Engineer: What is the target, and where does the binder sit?

Analyst: It is an archaeal protein containing a type IV Mrr restriction endonuclease domain. The site spans helices, strands and loops, mixing hydrophobic patches with charged side chains.

Engineer: The target sequence is: MRLDEVENYTQLKDILEKANWRKFEEIVGKIFEYNGYEVKVSKVVSFENTKRQYDVIAKRNHCIIVDCKRWDNKRRIKHGLRKAVEDQIERIKKLSTEREKYPLIVLSCFSPIERFNKVPIISVYKLNSFLTNFSLAKQNILSI

The starting design, a three-helix minibinder of 67 residues, is: RRRRRDDEDDEEEEEIVRRFREENADPGQRQWEAFMAELDRRVEAFKNGEPGAQSFLQDLARQLRQQ

How should I read the results?

Analyst: All structures and binding outcomes here are computed, not measured. Each candidate carries mutations in the binder and is compared with the parent, the best design so far.

Engineer: What happens with phenylalanine 35 to leucine and lysine 47 to glutamate, in helix 2?

Analyst: The pair is predicted to impair binding. Leucine keeps the ring's contacts with target Asn133 and Ala137 but loses Phe130 and Leu136. Glu47 holds target Tyr9 but loses Phe110. Both shorter side chains cover less hydrophobic surface, a plausible cost.

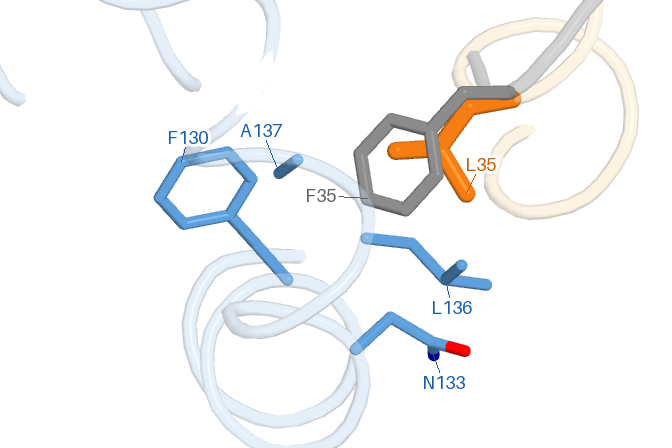
Phenylalanine 35 to leucine near target Phe130, Asn133, Leu136 and Ala137, with the old side chain gray, the new orange and target residues blue. Dashes in these pictures mark polar contacts in a single prediction; the text follows the consensus of the predictions, so the two can differ.

Engineer: And methionine 36 to phenylalanine with arginine 42 to alanine, also in helix 2?

Analyst: They are predicted to destabilize the complex greatly, leaving no reliable pose. Met36 lies against target Glu114 and Ile122, while Arg42 only grazes Ser129 and Asn133. A rigid ring may not fit where flexible methionine does, though neither mutation is isolated.

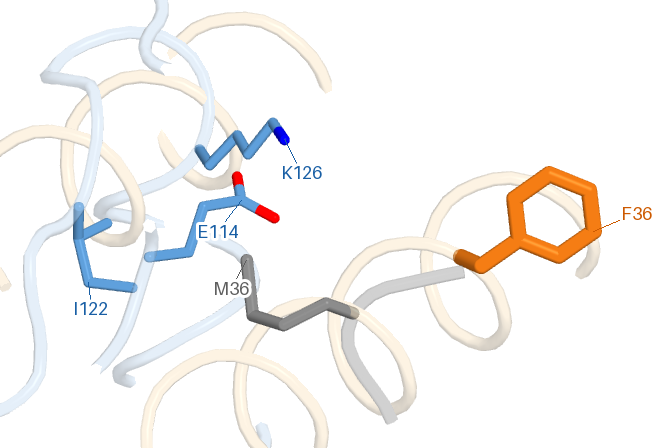
Methionine 36 to phenylalanine, overlaid on the parent's pose, near target Glu114, Ile122 and Lys126.

Engineer: In helix 3, what about phenylalanine 56 to asparagine and arginine 65 to asparagine?

Analyst: This candidate is computed to be unfavorable. Phe56 rests on target Tyr34 and Asn128, whereas the small, polar asparagine merely brushes Asn128 and Ser129. Asn65 gives up arginine's salt bridge to target Glu7 and its hydrogen bond to the Asp4 backbone.

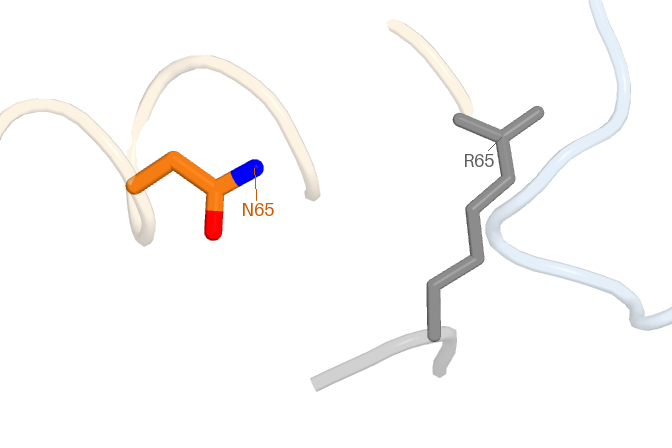
Arginine 65 to asparagine, with the old binder overlaid on the new pose and no target residue near enough to draw.

Engineer: How about asparagine 24 to aspartate in helix 1, with phenylalanine 56 to tryptophan?

Analyst: Together they are predicted to improve binding, and this becomes the parent. Asp24 stays against target Phe116, replaces a hydrogen bond to the Arg115 backbone with a salt bridge to that residue, and bonds to the Asn117 backbone. The larger Trp56 adds target Ile31 to Tyr34 and Asn128. Either charge pairing or broader packing could explain the gain.

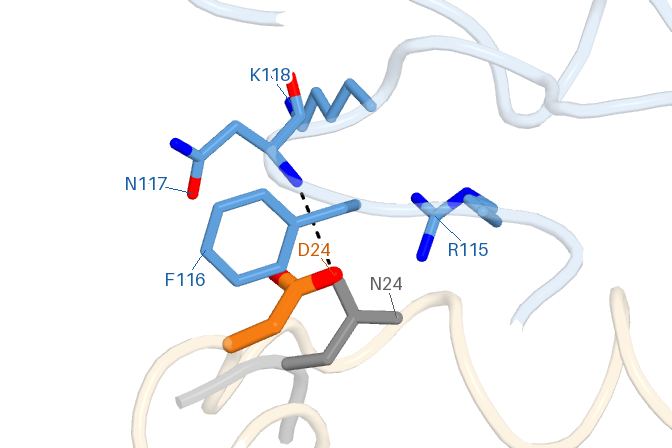
Asparagine 24 to aspartate beside target Arg115, Phe116, Asn117 and Lys118.

Engineer: What of glutamate 12 to aspartate in helix 1 and glutamine 54 to methionine in helix 3?

Analyst: Predicted binding is about unchanged, so the parent stays. The shorter Asp12 loses a salt bridge to target Lys78. Met54 still touches target Asn8 but loses the hydrogen bond to the Tyr9 backbone. Neither polar contact appears essential here.

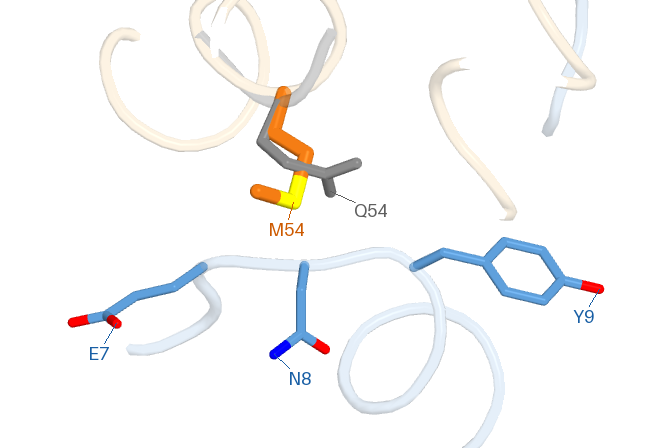
Glutamine 54 to methionine near target Glu7, Asn8 and Tyr9.

Engineer: What comes of valine 43 to alanine with lysine 47 to glutamate, in helix 2?

Analyst: A large impairment of binding is predicted, with no dependable pose. In the parent both residues contact target Phe110, with Val43 also against Lys126 and Lys47 against Tyr9. Glu47 still allowed a pose earlier, which casts suspicion on the packing lost with alanine, although the accompanying residues differ.

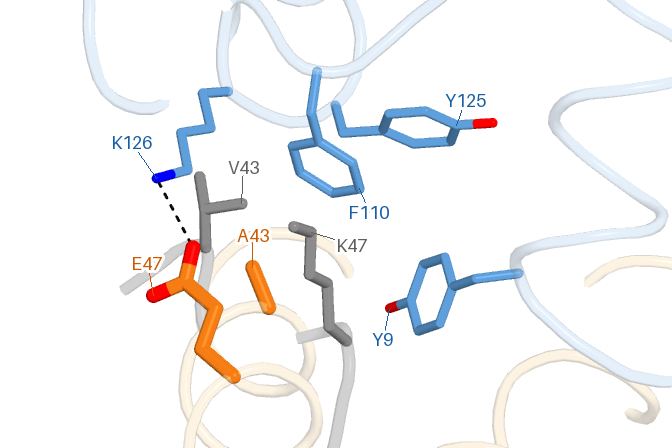
Valine 43 to alanine and lysine 47 to glutamate near target Tyr9, Phe110, Tyr125 and Lys126.

Engineer: And glutamine 31 to phenylalanine in helix 2, with tryptophan 56 to phenylalanine?

Analyst: That combination is computed to be highly unfavorable. Phe31 touches target Leu136 and Asn140 but cannot make glutamine's hydrogen bonds to Gln139 and Asn140. Phe56 keeps only target Asn128, losing Ile31 and Tyr34. Both losses may contribute.

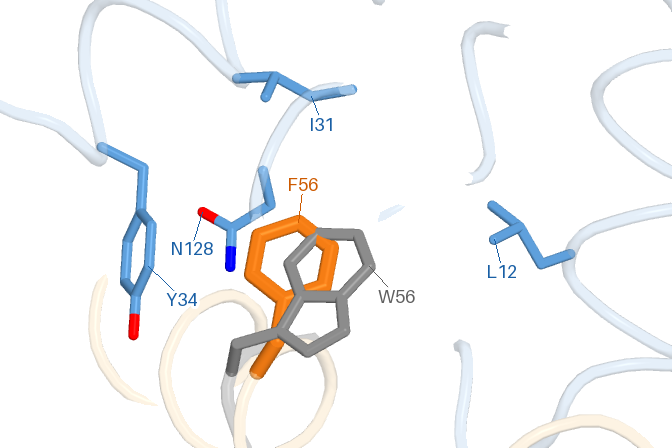
Tryptophan 56 to phenylalanine near target Leu12, Ile31, Tyr34 and Asn128.

Engineer: What about glutamate 23 to threonine in helix 1 and aspartate 26 to phenylalanine in the following loop?

Analyst: Severe destabilization of the complex is predicted, and no convincing pose emerges. The parent's Glu23 forms a salt bridge with target Arg82, and Asp26 forms one with Arg115. Removing both acids probably leaves this basic patch poorly matched.

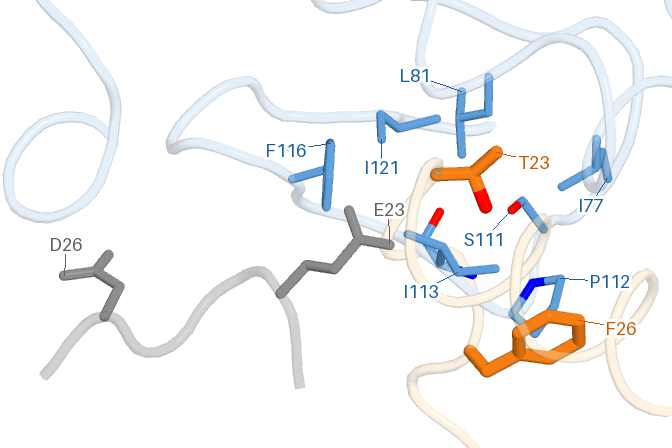
Glutamate 23 to threonine and aspartate 26 to phenylalanine, overlaid on the parent's pose, with target Ile77, Leu81, Pro112, Ile113 and Phe116.

Engineer: How do phenylalanine 46 to methionine in helix 2 and glutamine 54 to asparagine fare?

Analyst: They are predicted to stabilize the complex and are carried forward. Met46 keeps target Tyr9 but drops Asn8 and Leu12, while Asn54 preserves glutamine's contacts. These local changes don't explain the gain. Farther away, binder Asp24 adds a hydrogen bond to the target's Lys118 backbone, but other contacts disappear, including binder Glu12's salt bridge.

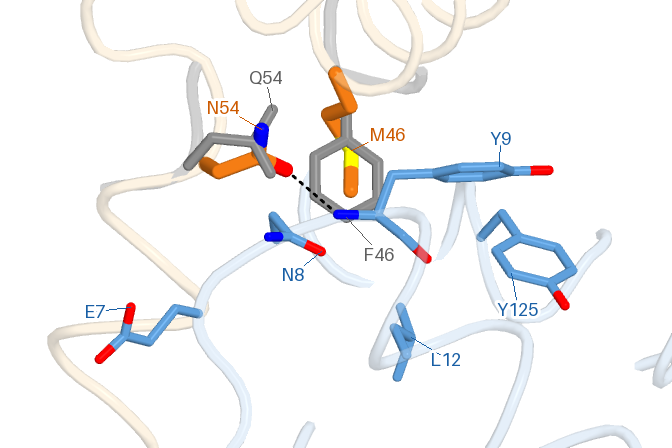
Phenylalanine 46 to methionine and glutamine 54 to asparagine near target Asn8, Tyr9, Leu12 and Tyr125.

Engineer: On this parent, what about tryptophan 56 to phenylalanine with alanine 61 to valine, in helix 3?

Analyst: The mutations are computed to be unfavorable. Phe56 touches the same target residues as tryptophan this time, but Val61 loses alanine's contact with Asp4. Binder Asn54 and Gln58 also lose hydrogen bonds to the target backbone. A smaller ring or a branched valine might seat the helix less well.

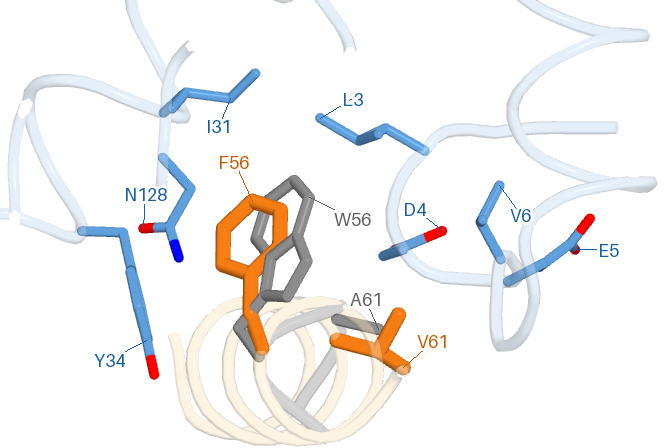
Tryptophan 56 to phenylalanine and alanine 61 to valine near target Asp4, Ile31, Tyr34 and Asn128.

Engineer: And leucine 39 to serine in helix 2, with asparagine 54 to tryptophan?

Analyst: The prediction is that they impair binding. Ser39 gains a hydrogen bond to target Ser129 but loses leucine's hydrophobic contact with Phe130. Trp54 lies against target Asn8 and Tyr9 without asparagine's backbone bond, and binder Asp24 loses its salt bridge. The new contacts apparently don't repay these losses.

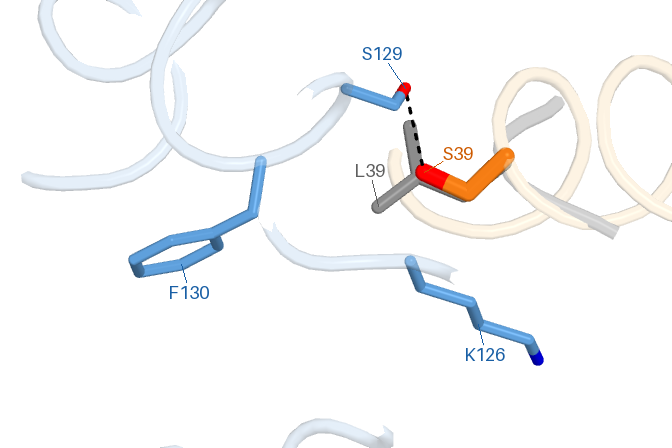
Leucine 39 to serine beside target Lys126, Ser129 and Phe130.

Engineer: In helix 1, what do aspartate 6 to leucine and glutamate 13 to phenylalanine do?

Analyst: They are computed to be favorable, giving a new parent. Glu13 only skims target Lys74 and Pro112, whereas Phe13 settles against both, plus Ile77 and Lys78. Lysine's hydrocarbon stem can support a ring while its tip pairs with an acid, and binder Asp10 and Glu12 gain salt bridges to these lysines. Position 6 has no lasting contact either way, so Phe13 is the likelier contributor.

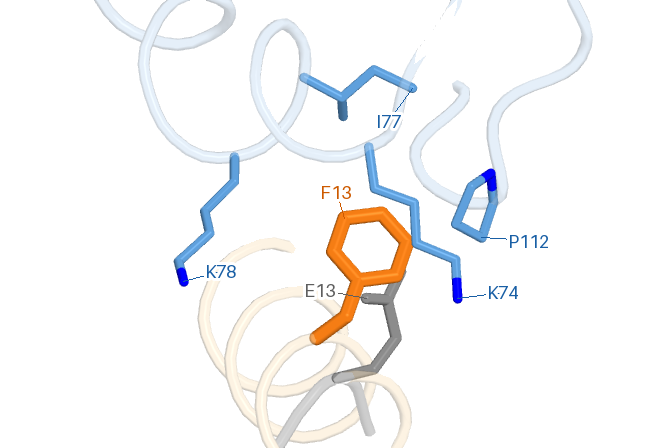
Glutamate 13 to phenylalanine among target Lys74, Ile77, Lys78 and Pro112.

Engineer: What about glutamine 31 to glutamate, with aspartate 59 to threonine in helix 3?

Analyst: The pair is computed to be roughly neutral and isn't kept. Glu31 still hydrogen-bonds to target Asn140, though not Gln139. Thr59 stays against target Tyr34 without aspartate's hydrogen bond. Those two bonds seem dispensable.

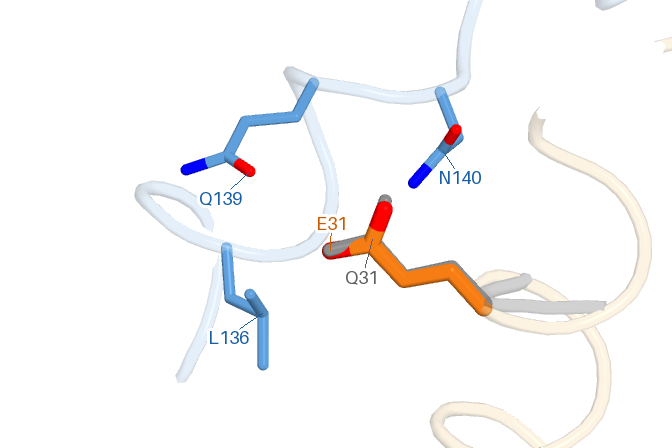
Glutamine 31 to glutamate near target Leu136, Gln139 and Asn140.

Engineer: And aspartate 24 to tryptophan with aspartate 26 to glutamate, where helix 1 meets the loop?

Analyst: These are predicted to impair binding severely, with no trustworthy pose. Both aspartates form salt bridges with target Arg115, and Asp24 also bonds to the Asn117 and Lys118 backbones. Glutamate preserves the charge at 26, so bulky tryptophan disrupting that network is the likelier cause.

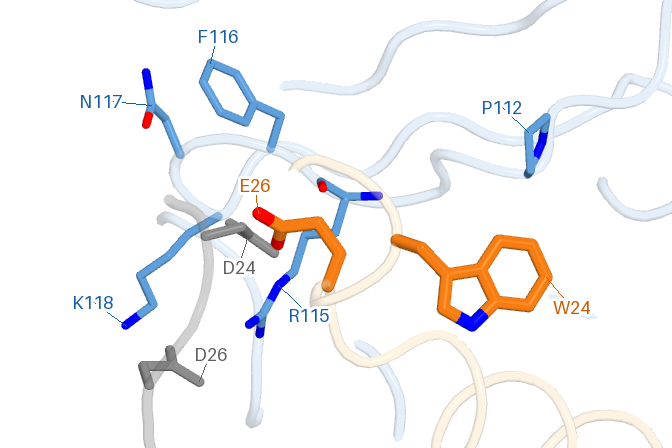
Aspartate 24 to tryptophan and aspartate 26 to glutamate, overlaid on the parent's pose, near target Arg115, Phe116, Asn117 and Lys118.

Engineer: How does glutamine 31 to arginine with alanine 61 to isoleucine compare?

Analyst: It is predicted to destabilize the complex. Arg31 keeps only the bond to target Asn140, as glutamate did without evident cost. Ile61 meets target Asn8 and Gln11 instead of Asp4, and binder Asn54 switches from Tyr9 to Glu5. Added bulk may displace helix 3, though arginine's charge could also matter.

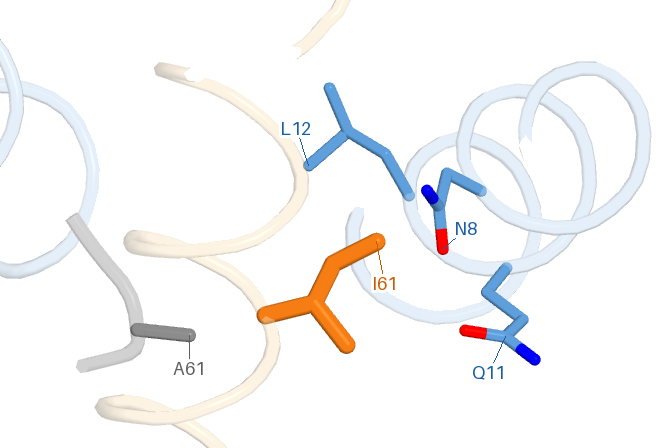
Alanine 61 to isoleucine, with the old binder overlaid on the new pose, near target Asn8, Gln11 and Leu12.

Engineer: What about tryptophan 32 to lysine in helix 2 and glutamine 58 to arginine in helix 3?

Analyst: The candidate is computed to be strongly unfavorable and finds no credible pose. Trp32 nestles among target Arg115, Pro120, Ile122, Phe130, Ala137 and Ile141, while Gln58 bonds to the Glu7 backbone. A slender, charged lysine probably cannot replace the ring in that largely hydrophobic pocket.

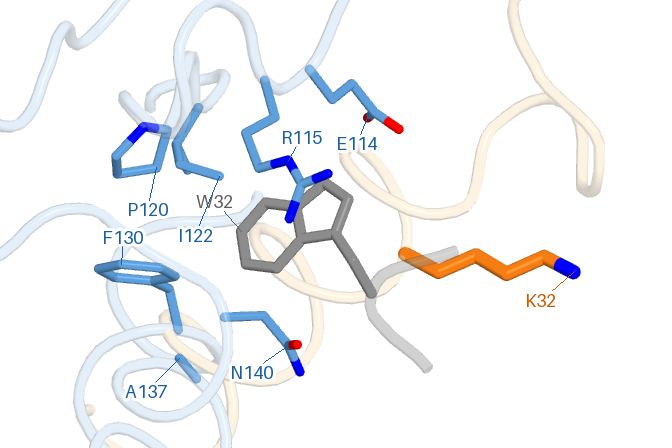
Tryptophan 32 to lysine, overlaid on the parent's pose, near target Arg115, Pro120, Ile122, Phe130 and Ala137.

Engineer: Which design is best overall?

Analyst: The current parent, carrying Leu6, Phe13, Asp24, Met46, Asn54 and Trp56. It has a confidently modelled interface and is predicted to bind far better than the start. Its sequence is: RRRRRLDEDDEEFEEIVRRFREEDADPGQRQWEAFMAELDRRVEAMKNGEPGANSWLQDLARQLRQQ

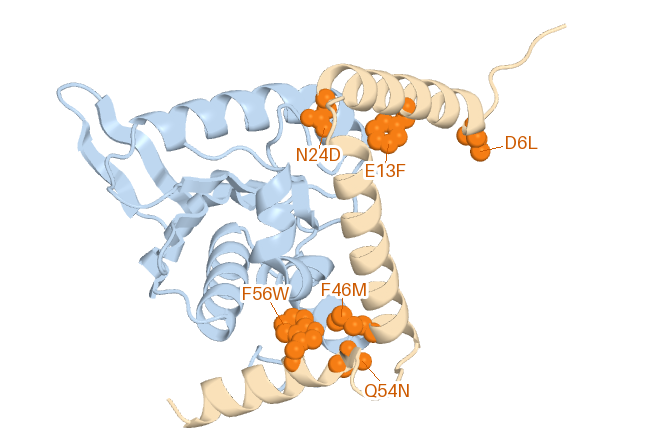
The final complex, with the target pale blue, the binder pale orange and side chains that differ from the start as orange spheres.

Engineer: So what does this target want from a binder?

Analyst: Mutations came in pairs, so individual preferences are inferences. The predictions favor hydrophobic packing along all three helices: Phe13 by target Ile77 and Pro112; Trp32, Phe35 and Leu39 around target Phe130; flexible Met36 on Ile122; Val43 on Phe110; and Trp56 by Ile31 and Tyr34. They also favor acids at binder positions 23, 24 and 26, facing target Arg82 and Arg115, a polar residue at 31 for Asn140, and a small one at 61. Avoid shrinking the hydrophobic anchors, putting charge at 32, removing those acids, or adding bulk at 24, 36 or 61.